# Side-chain fit in a minibinder against a Eubacteriales recombinase

The site on this Eubacteriales recombinase poses a problem of mixed chemistry. Exposed tyrosines and aliphatic side chains lie among charged groups, across both strands and helices. A binder has to cover the nonpolar patches while leaving the polar groups a partner or access to water. The starting design, a 75-residue helical minibinder, approaches mainly with its third and fourth helices.

Target sequence: MSENVHIQDKLADIQRKMNVPKSQYNKFGNYNYRNAEDILSEFKKYSSEYGLCLTINDEVLEIGGRIYVRATATLKSGAESISISGYAREAEKQKGMDEAQITGAASSYARKYALNGMFLLDDVKDPDTNEFADQQGRKNGDGQKNTSGNTKINQSHINSLRSMFQNKGIDESKVLIAYKIEKIEDLTISQYKGIFNNQKEMKERYGV

Starting binder sequence: MDEKIREKAAELFKALKEYIAAGKKKEALKVAREIDGNPEYIEAYFDIQQEKHPGPDYDERTAREIARLRSLAAQ

Predicted starting complex, target first:
């Protein structure tokens, strides 16, 4: 019987401890995200302590006449390993992209999905549940608005703000006072964009 | 495309979710490995989810779901 910590136990412990906020912002789609570098940076805090090595390999698959990229993240601890694959299918054509850009985009997504899966960072619900149907219904009703700057922020925006405030050491209470609102839900899209575009100033003015 | 592949993919992903929920780790991992060995089930699952839950970003939702399920099965 081995009293050594097995790789599954190490991974589960890391999954409980990792904090990778969606600190990146895509202003064209008006959403926050985490990239692979954010995840890898957080993982490095644990890799030496747990004796872990992480690698990622891509392979291109043709399935049903369509191109998929399968990225496989492999976590190793001595002779033990765990591999998690992420799949992204190549768009047939995208406006403004050549074929190399399309394949590169699929690879980038597949790697992110594999890492998000490995460390259980995704908040996606099972689409076959009533919870997802409720969430999807609300998303179809609101989430695809090309919103004006006066529209109030949604829960996804709130989560991103709070993650950014925590990451940068910004005091939410001071922000609420400065914007003369009682709760974060009262921020507008315009104010949200302004906050994200001026994070250094927000820290200087409203730092913890 | 192939109806038998679609039926098998639906069966496998349903079983995977059920084994994960029940904490049956060995069974979940066995199913996950069968799916990994037969990428046609991955394509079928993307098509199934698009039909059941149409909307923007169905590819992203499905890709994230597969990676999450695979991770849960590996624990």
């Amino acid at each position: 019987m081995s009293e050594n910590v097995h790789i599954q136990d190490k991974l589960a412990d890391i999954q409980r401890k990792m904090n990778v906020p969606k600190s990146q912002y895509n202003k064209f789609g008006n959403y926050n995200y985490r990239n692979a570098e954010d995840i890898l940076s957080e993982f490095k805090k644990y890799s030496s302590e747990y004796g872990l090595c992480l690698t990622i390999n891509d392979e291109v698959l043709e399935i049903g006449g369509r191109i998929y990229v399968r990225a496989t993240a492999t976590l190793k601890s001595g002779a033990e390993s765990i591999s998690i694959s992420g799949y992204a299918r190549e768009a047939e054509k995208q406006k403004g992209m050549d074929e190399a850009q399309i394949t590169g985009a699929a690879s980038s997504y597949a790697r992110k999905y594999a890492l998000n899966g490995m460390f259980l960072l995704d908040d996606v619900k099972d689409p076959d549940t009533n919870e997802f149907a409720d969430q999807q219904g609300r998303k179809n009703g609101d989430g695809q608005k090309n919103t004006s700057g006066n529209t109030k922020i949604n829960q996804s925006h709130i989560n991103s703000l709070r993650s950014m405030f925590q990451n940068k050491g910004i005091d939410e209470s001071k922000v609420l006072i400065a914007y003369k609102i009682e709760k974060i839900e009262d921020l507008t899209i315009s104010q949200y964009k302004g906050i994200f575009n001026n994070q250094k100033e927000m820290k200087e003015r409203y730092g913890v | 495309m192939d109806e038998k592949i679609r039926e098998k993919a639906a069966e496998l992903f349903k079983a995977l979710k059920e084994y994960i929920a029940a904490g049956k780790k060995k069974e979940a991992l066995k199913v996950a490995r069968e799916i990994d060995g037969n990428p046609e089930y991955i394509e079928a699952y993307f098509d199934i989810q698009q039909e059941k839950h149409p909307g923007p970003d169905y590819d992203e939702r499905t890709a994230r779901e597969i990676a999450r399920l695979r991770s849960l099965a590996a624990q």

All structures and binding changes described here are computed, and none is measured. Each design is compared with the working design, the best one up to that point, and every swap is in the binder.

## 1. A63G

Predicted binding verdict for A63G: steady. Ala63, in helix 4, rests against target Tyr113, whereas glycine only grazes that ring and target Tyr87. The methyl group seems to contribute little. The working design keeps alanine.

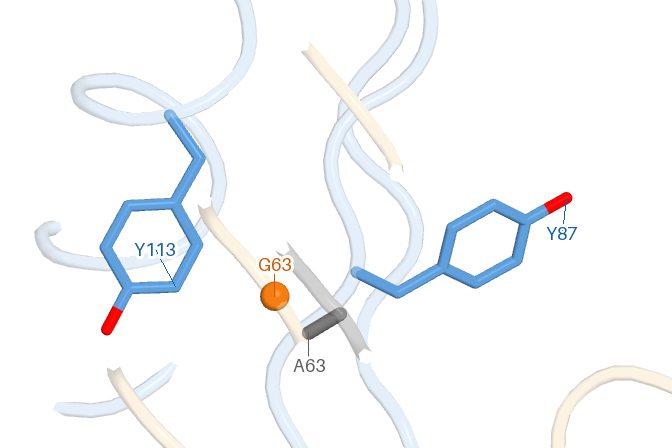
The A63G swap beside target Tyr87 and Tyr113, with the old side chain in gray, the new one in orange and target residues in blue. Only one of the repeated predictions is pictured each time, with dashes for its possible hydrogen bonds; the text goes by what most predictions agree on, which may be fewer bonds.

## 2. K52I

K52I is expected to lower affinity for the target. Lys52, in helix 3, forms a salt bridge with target Asp128, which isoleucine cannot do. Losing that pairing may be the cause, but the variant has no reliable placement on the target to inspect. Lysine stays.

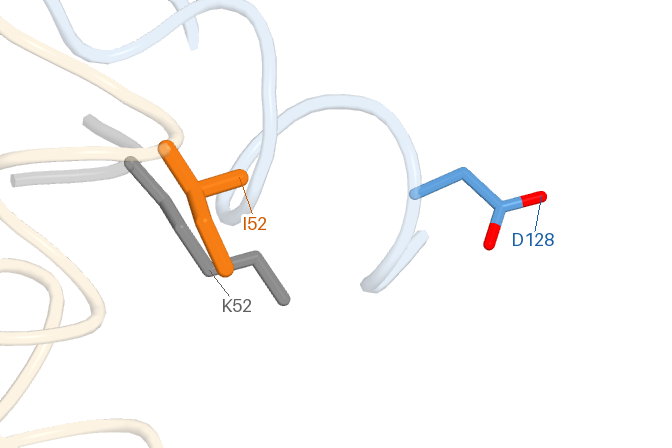
The K52I swap near target Asp128.

## 3. H53M

Given H53M, the variant is expected to roughly equal the working design in binding the target. Loop residue His53 lies against target Pro127 and hydrogen-bonds to its backbone and to Asp128. Methionine gives up these contacts and touches target Asn198 instead. The histidine's bonds appear replaceable, but the swap brings no gain and is not kept.

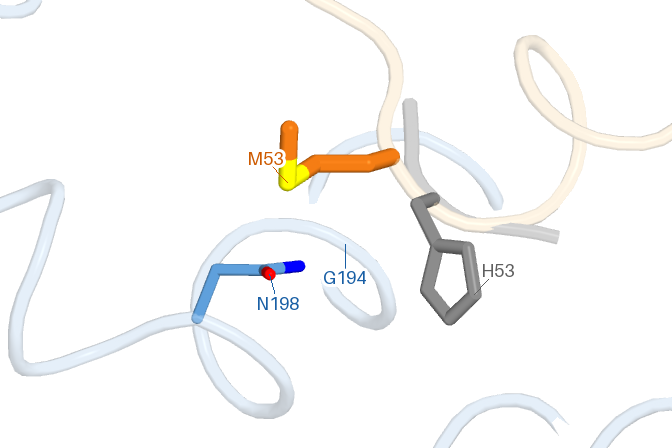
The H53M swap with target Gly194 and Asn198, the old binder overlaid on the new pose.

## 4. F46L

In this model, F46L appears to leave the binder worse at binding the target. Phe46, in helix 3, lies against target Tyr68 and Arg89. Leucine is also nonpolar, but shorter and branched, so it may fit that surface poorly. Its own placement is too uncertain to confirm this, and Phe46 remains.

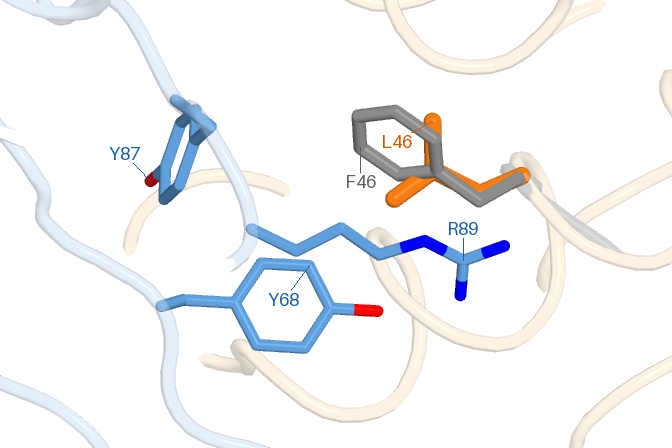
The F46L swap with target Tyr68, Tyr87 and Arg89, the variant overlaid on the earlier design's pose.

## 5. E43H+R64Q

In the E43H+R64Q variant, predicted recognition of the target is greatly improved over the working design. In helix 3, Glu43 touches target Ile63 and Tyr68 and hydrogen-bonds to the backbone of Gly64. Histidine fits against all three, reaches target Arg66 and moves the hydrogen bond to Tyr68. A flat, polar ring plausibly suits this partly aromatic patch.

In helix 4, Arg64 forms a salt bridge with target Asp122 but also sits near the positive charge of target Lys112. Glutamine sheds both the attraction and the repulsion while still touching target Tyr113 and Val124. The binder also repositions, and its Phe46 gains target Tyr87. Neither swap can be credited alone, and both enter the working design.

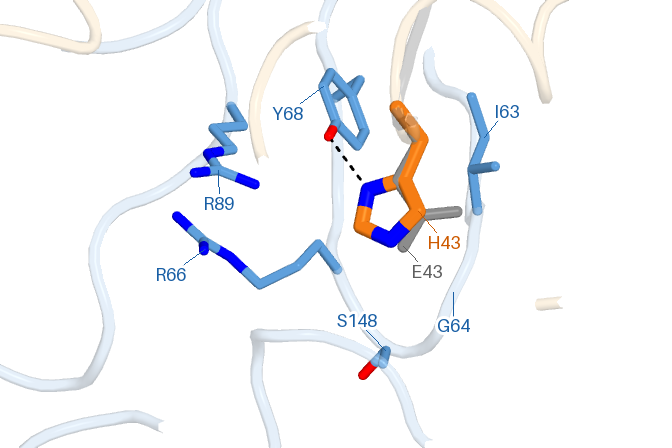
The E43H swap with target Ile63, Gly64, Arg66 and Tyr68, the old binder overlaid on the new pose.

## 6. F46N

Predicted binding verdict for F46N: much worsened. Phe46 now spans target Tyr68, Tyr87 and Arg89. Small, polar asparagine probably cannot cover that surface, though the model finds no dependable arrangement for the complex. The swap is dropped.

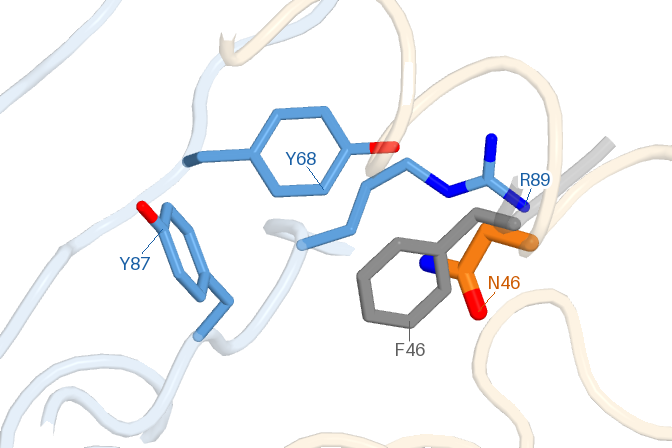
The F46N swap with target Tyr68, Tyr87 and Arg89.

## 7. F46Y+I66L

F46Y+I66L is expected to lower affinity for the target sharply. Tyr46 keeps target Tyr68 and Arg89, but trades close contact with Tyr87 for a hydrogen bond to its backbone. In helix 4, Ile66 also touches target Tyr87, while leucine makes no lasting contact. Poorer coverage of that ring may explain the loss, but the swaps cannot be separated. Neither is kept.

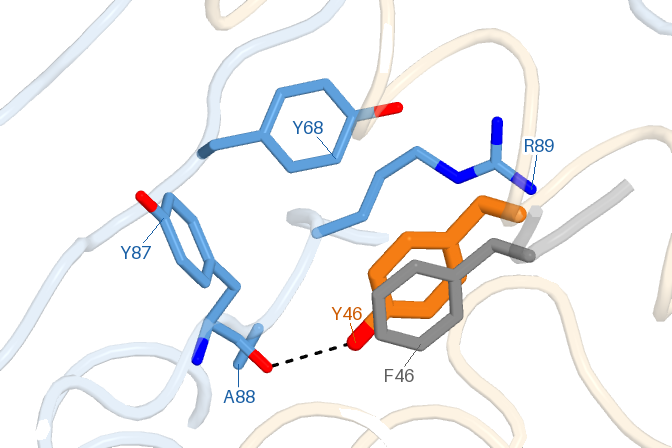
The F46Y swap with target Tyr68, Tyr87, Ala88 and Arg89.

## 8. R6V+H43Y

Given R6V+H43Y, the variant is expected to fall far short of the working design in binding the target. Arg6, in helix 1, has no persistent target contact, whereas His43 fits closely against target Ile63, Gly64, Arg66 and Tyr68. Tyrosine may be too large there, or valine may unsettle the binder's own helix. With no trustworthy pose, the cause remains open, and both swaps are discarded.

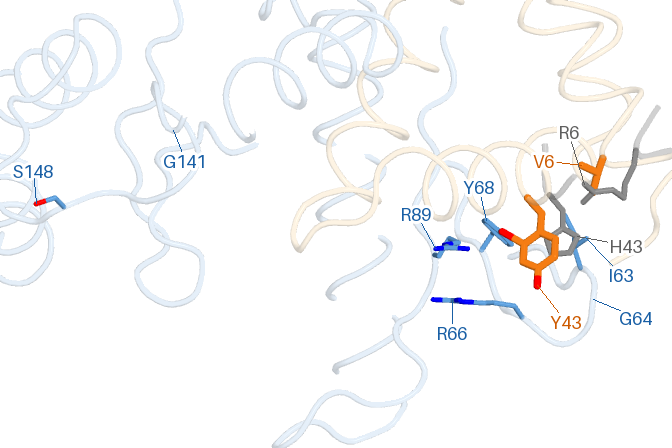
The R6V+H43Y swaps, shown with target Ile63, Gly64, Arg66 and Tyr68.

## 9. A63Y

In this model, A63Y appears to leave the binder much worse at binding the target. Tyrosine retains alanine's contact with target Tyr113 and adds Tyr87 and Ala88, while binder Glu60 gains a salt bridge to target Lys112. The added contacts do not explain the loss. Since glycine is tolerated here, crowding is a reasonable inference. Alanine stays.

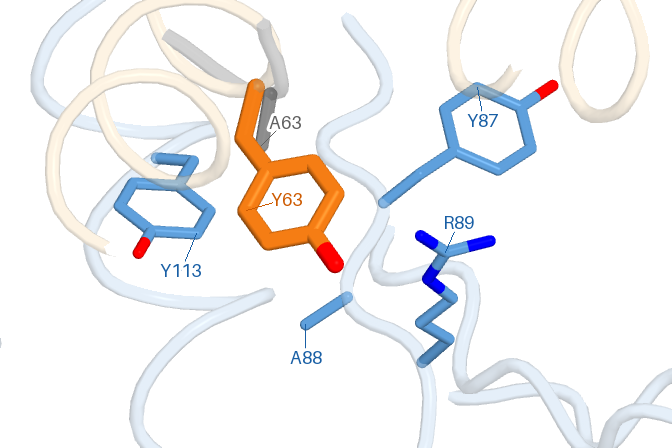
The A63Y swap with target Tyr87, Ala88, Arg89 and Tyr113.

## 10. Q64N

In the Q64N variant, predicted recognition of the target is improved over the working design. Asparagine keeps glutamine's contact with target Tyr113, lets go of Val124, and hydrogen-bonds to Asn116 and Asp122. The shorter side chain seems to place its amide better. Salt bridges also appear from binder Asp57 to target Arg205 and from binder Glu60 to target Lys112. Asn64 joins the working design.

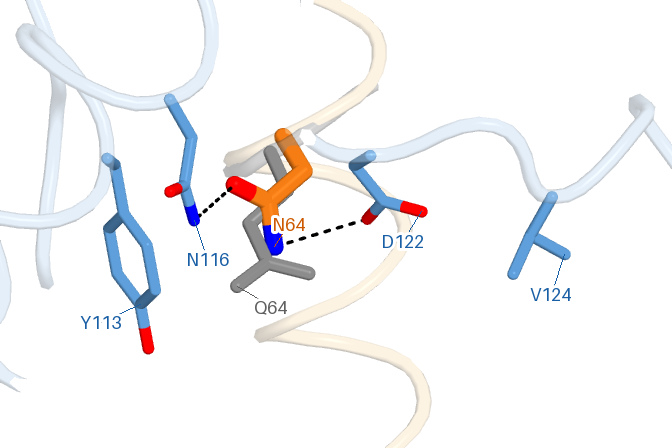
The Q64N swap with target Tyr113, Asn116, Asp122 and Val124.

## 11. Y58Q

Predicted binding verdict for Y58Q: improved. Tyr58, in helix 4, by now only brushes target Asp126, Pro127 and Asp128, and glutamine has no consistent partner. Binder residues 50 to 52 also lose contacts with target Ser190, Asn197 and Asn198. These changes offer no clear reason for the gain, but Gln58 is carried forward.

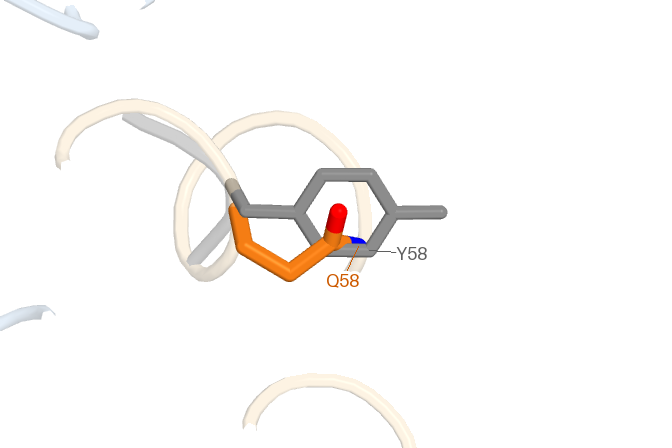
The Y58Q swap, with the old binder overlaid on the new pose and no target residue near enough to draw.

## 12. R70F

R70F is expected to leave affinity for the target about intact. Binder Arg70, in helix 4, leans on target Ile84, whereas phenylalanine meets Ser85. As the binder resettles, its Asp36 gains polar contacts with target Arg70 and Ser85, and its Ser71 loses a hydrogen bond to the backbone of target Met118. These changes may offset one another. Arginine is retained.

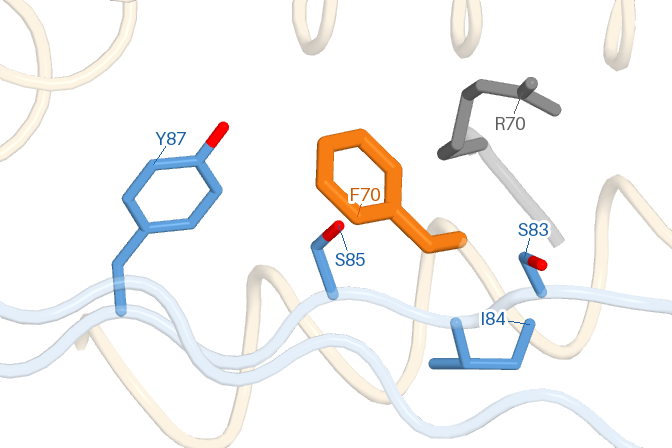
The R70F swap with target Ser83, Ile84, Ser85 and Tyr87.

## 13. P39G+R68Y

Given P39G+R68Y, the variant is expected to fall short of the working design in binding the target. In helix 3, glycine loses most of Pro39's contact with target Ile63. In helix 4, tyrosine settles against target Leu120 and Val124, where Arg68 only skims Gly117 and Leu120. The binder moves, gaining contacts elsewhere but losing Ser71's bond to target Met118. Either swap could be responsible, and neither is kept.

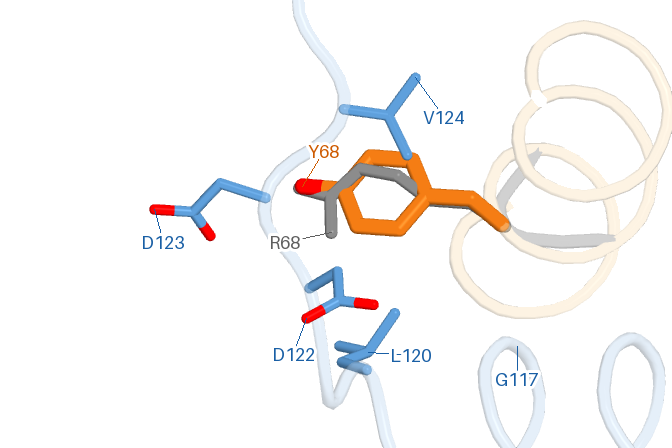
The R68Y swap with target Gly117, Leu120 and Val124, the old binder overlaid on the new pose.

## 14. F46M

In this model, F46M appears to leave the binder no better or worse at binding the target. The binder adjusts its position, and methionine keeps only target Arg89 of phenylalanine's three partners. An aromatic ring therefore seems optional. A long, flexible, nonpolar chain may adapt where leucine and asparagine do not, although leucine was tried in an earlier background. Phe46 stays.

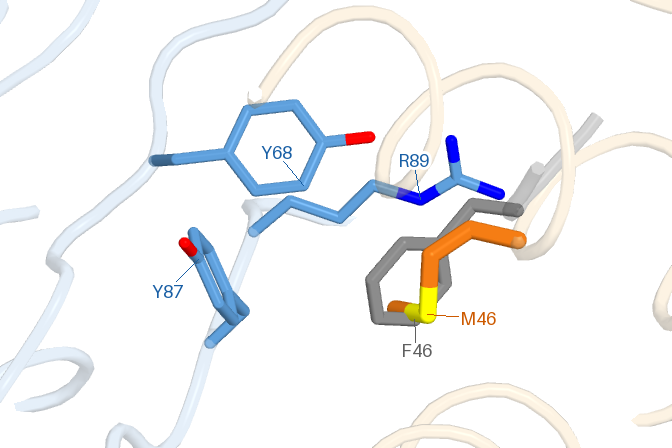
The F46M swap with target Tyr68, Tyr87 and Arg89.

## 15. A63M+N64T

In the A63M+N64T variant, predicted recognition of the target is far poorer than in the working design. Met63 reaches beyond target Tyr113 to Tyr87 and Ala88, as tyrosine does in design 9. Thr64 loses asparagine's hydrogen bond to target Asn116 and only grazes Tyr113 and Asp123. The binder shifts, losing its Arg70 contact with target Ile84 and its Ser71 bond to target Met118. Crowding and the missing amide could both contribute, and neither swap is kept.

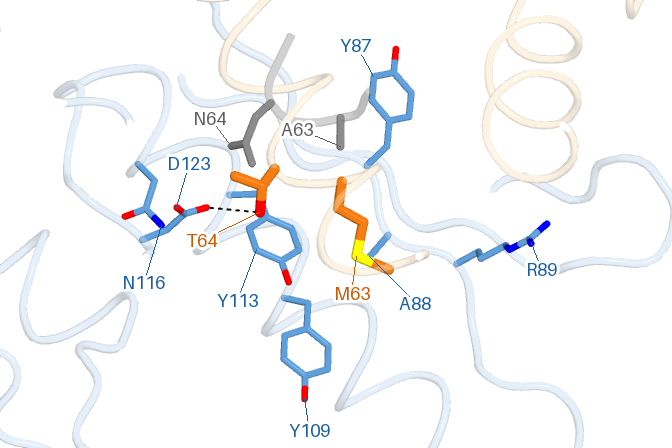
The A63M+N64T swaps with target Tyr87, Ala88, Tyr113, Asn116 and Asp123.

## What this target wants from a binder

The best overall is design 11, which differs from the start by E43H+Y58Q+R64N. It is predicted to bind far better than the starting design, with a confidently modelled interface.

Final binder sequence: MDEKIREKAAELFKALKEYIAAGKKKEALKVAREIDGNPEYIHAYFDIQQEKHPGPDQDERTANEIARLRSLAAQ

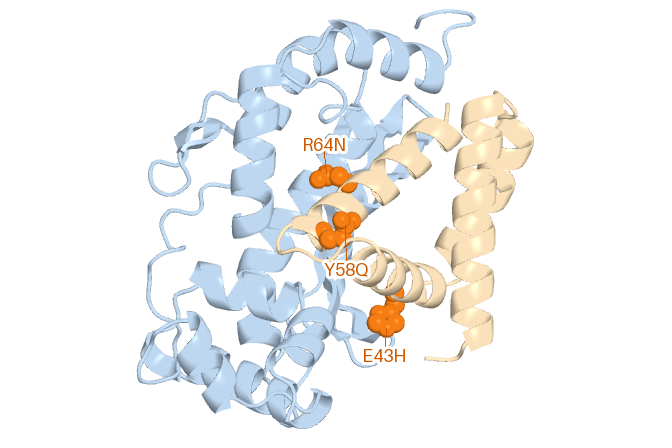
The final complex, with the target in pale blue, the binder in pale orange and the side chains that differ from the start as orange spheres.

On helix 3, the predictions favor a sizeable nonpolar side chain at position 46, facing target Tyr68, Tyr87 and Arg89. Phenylalanine or methionine serves, while leucine and asparagine fare worse. They also favor histidine at 43, beside target Ile63 and Tyr68, though its benefit is seen only in a paired swap. Binder Pro39 and Ile42 add nonpolar contacts with target Ile63 and Tyr87.

On helix 4, the predictions favor a small residue at 63, next to target Tyr113, and a short, neutral amide at 64 that can bond to target Asn116. Glutamine is preferred to tyrosine at 58, for unclear reasons. In the final model, binder Asp47 and Asp59 pair with target Arg89, Ser71 bonds to the backbone of target Gly117 and Met118, and Leu72 covers target Leu120, although none of these binder positions is varied.

The predictions argue against bulk at 63 and isoleucine at 52 and, less directly because they come in pairs, against tyrosine at 43 or 46 and threonine at 64. Across this site, they favor side chains sized to their space over those that simply touch more of the target.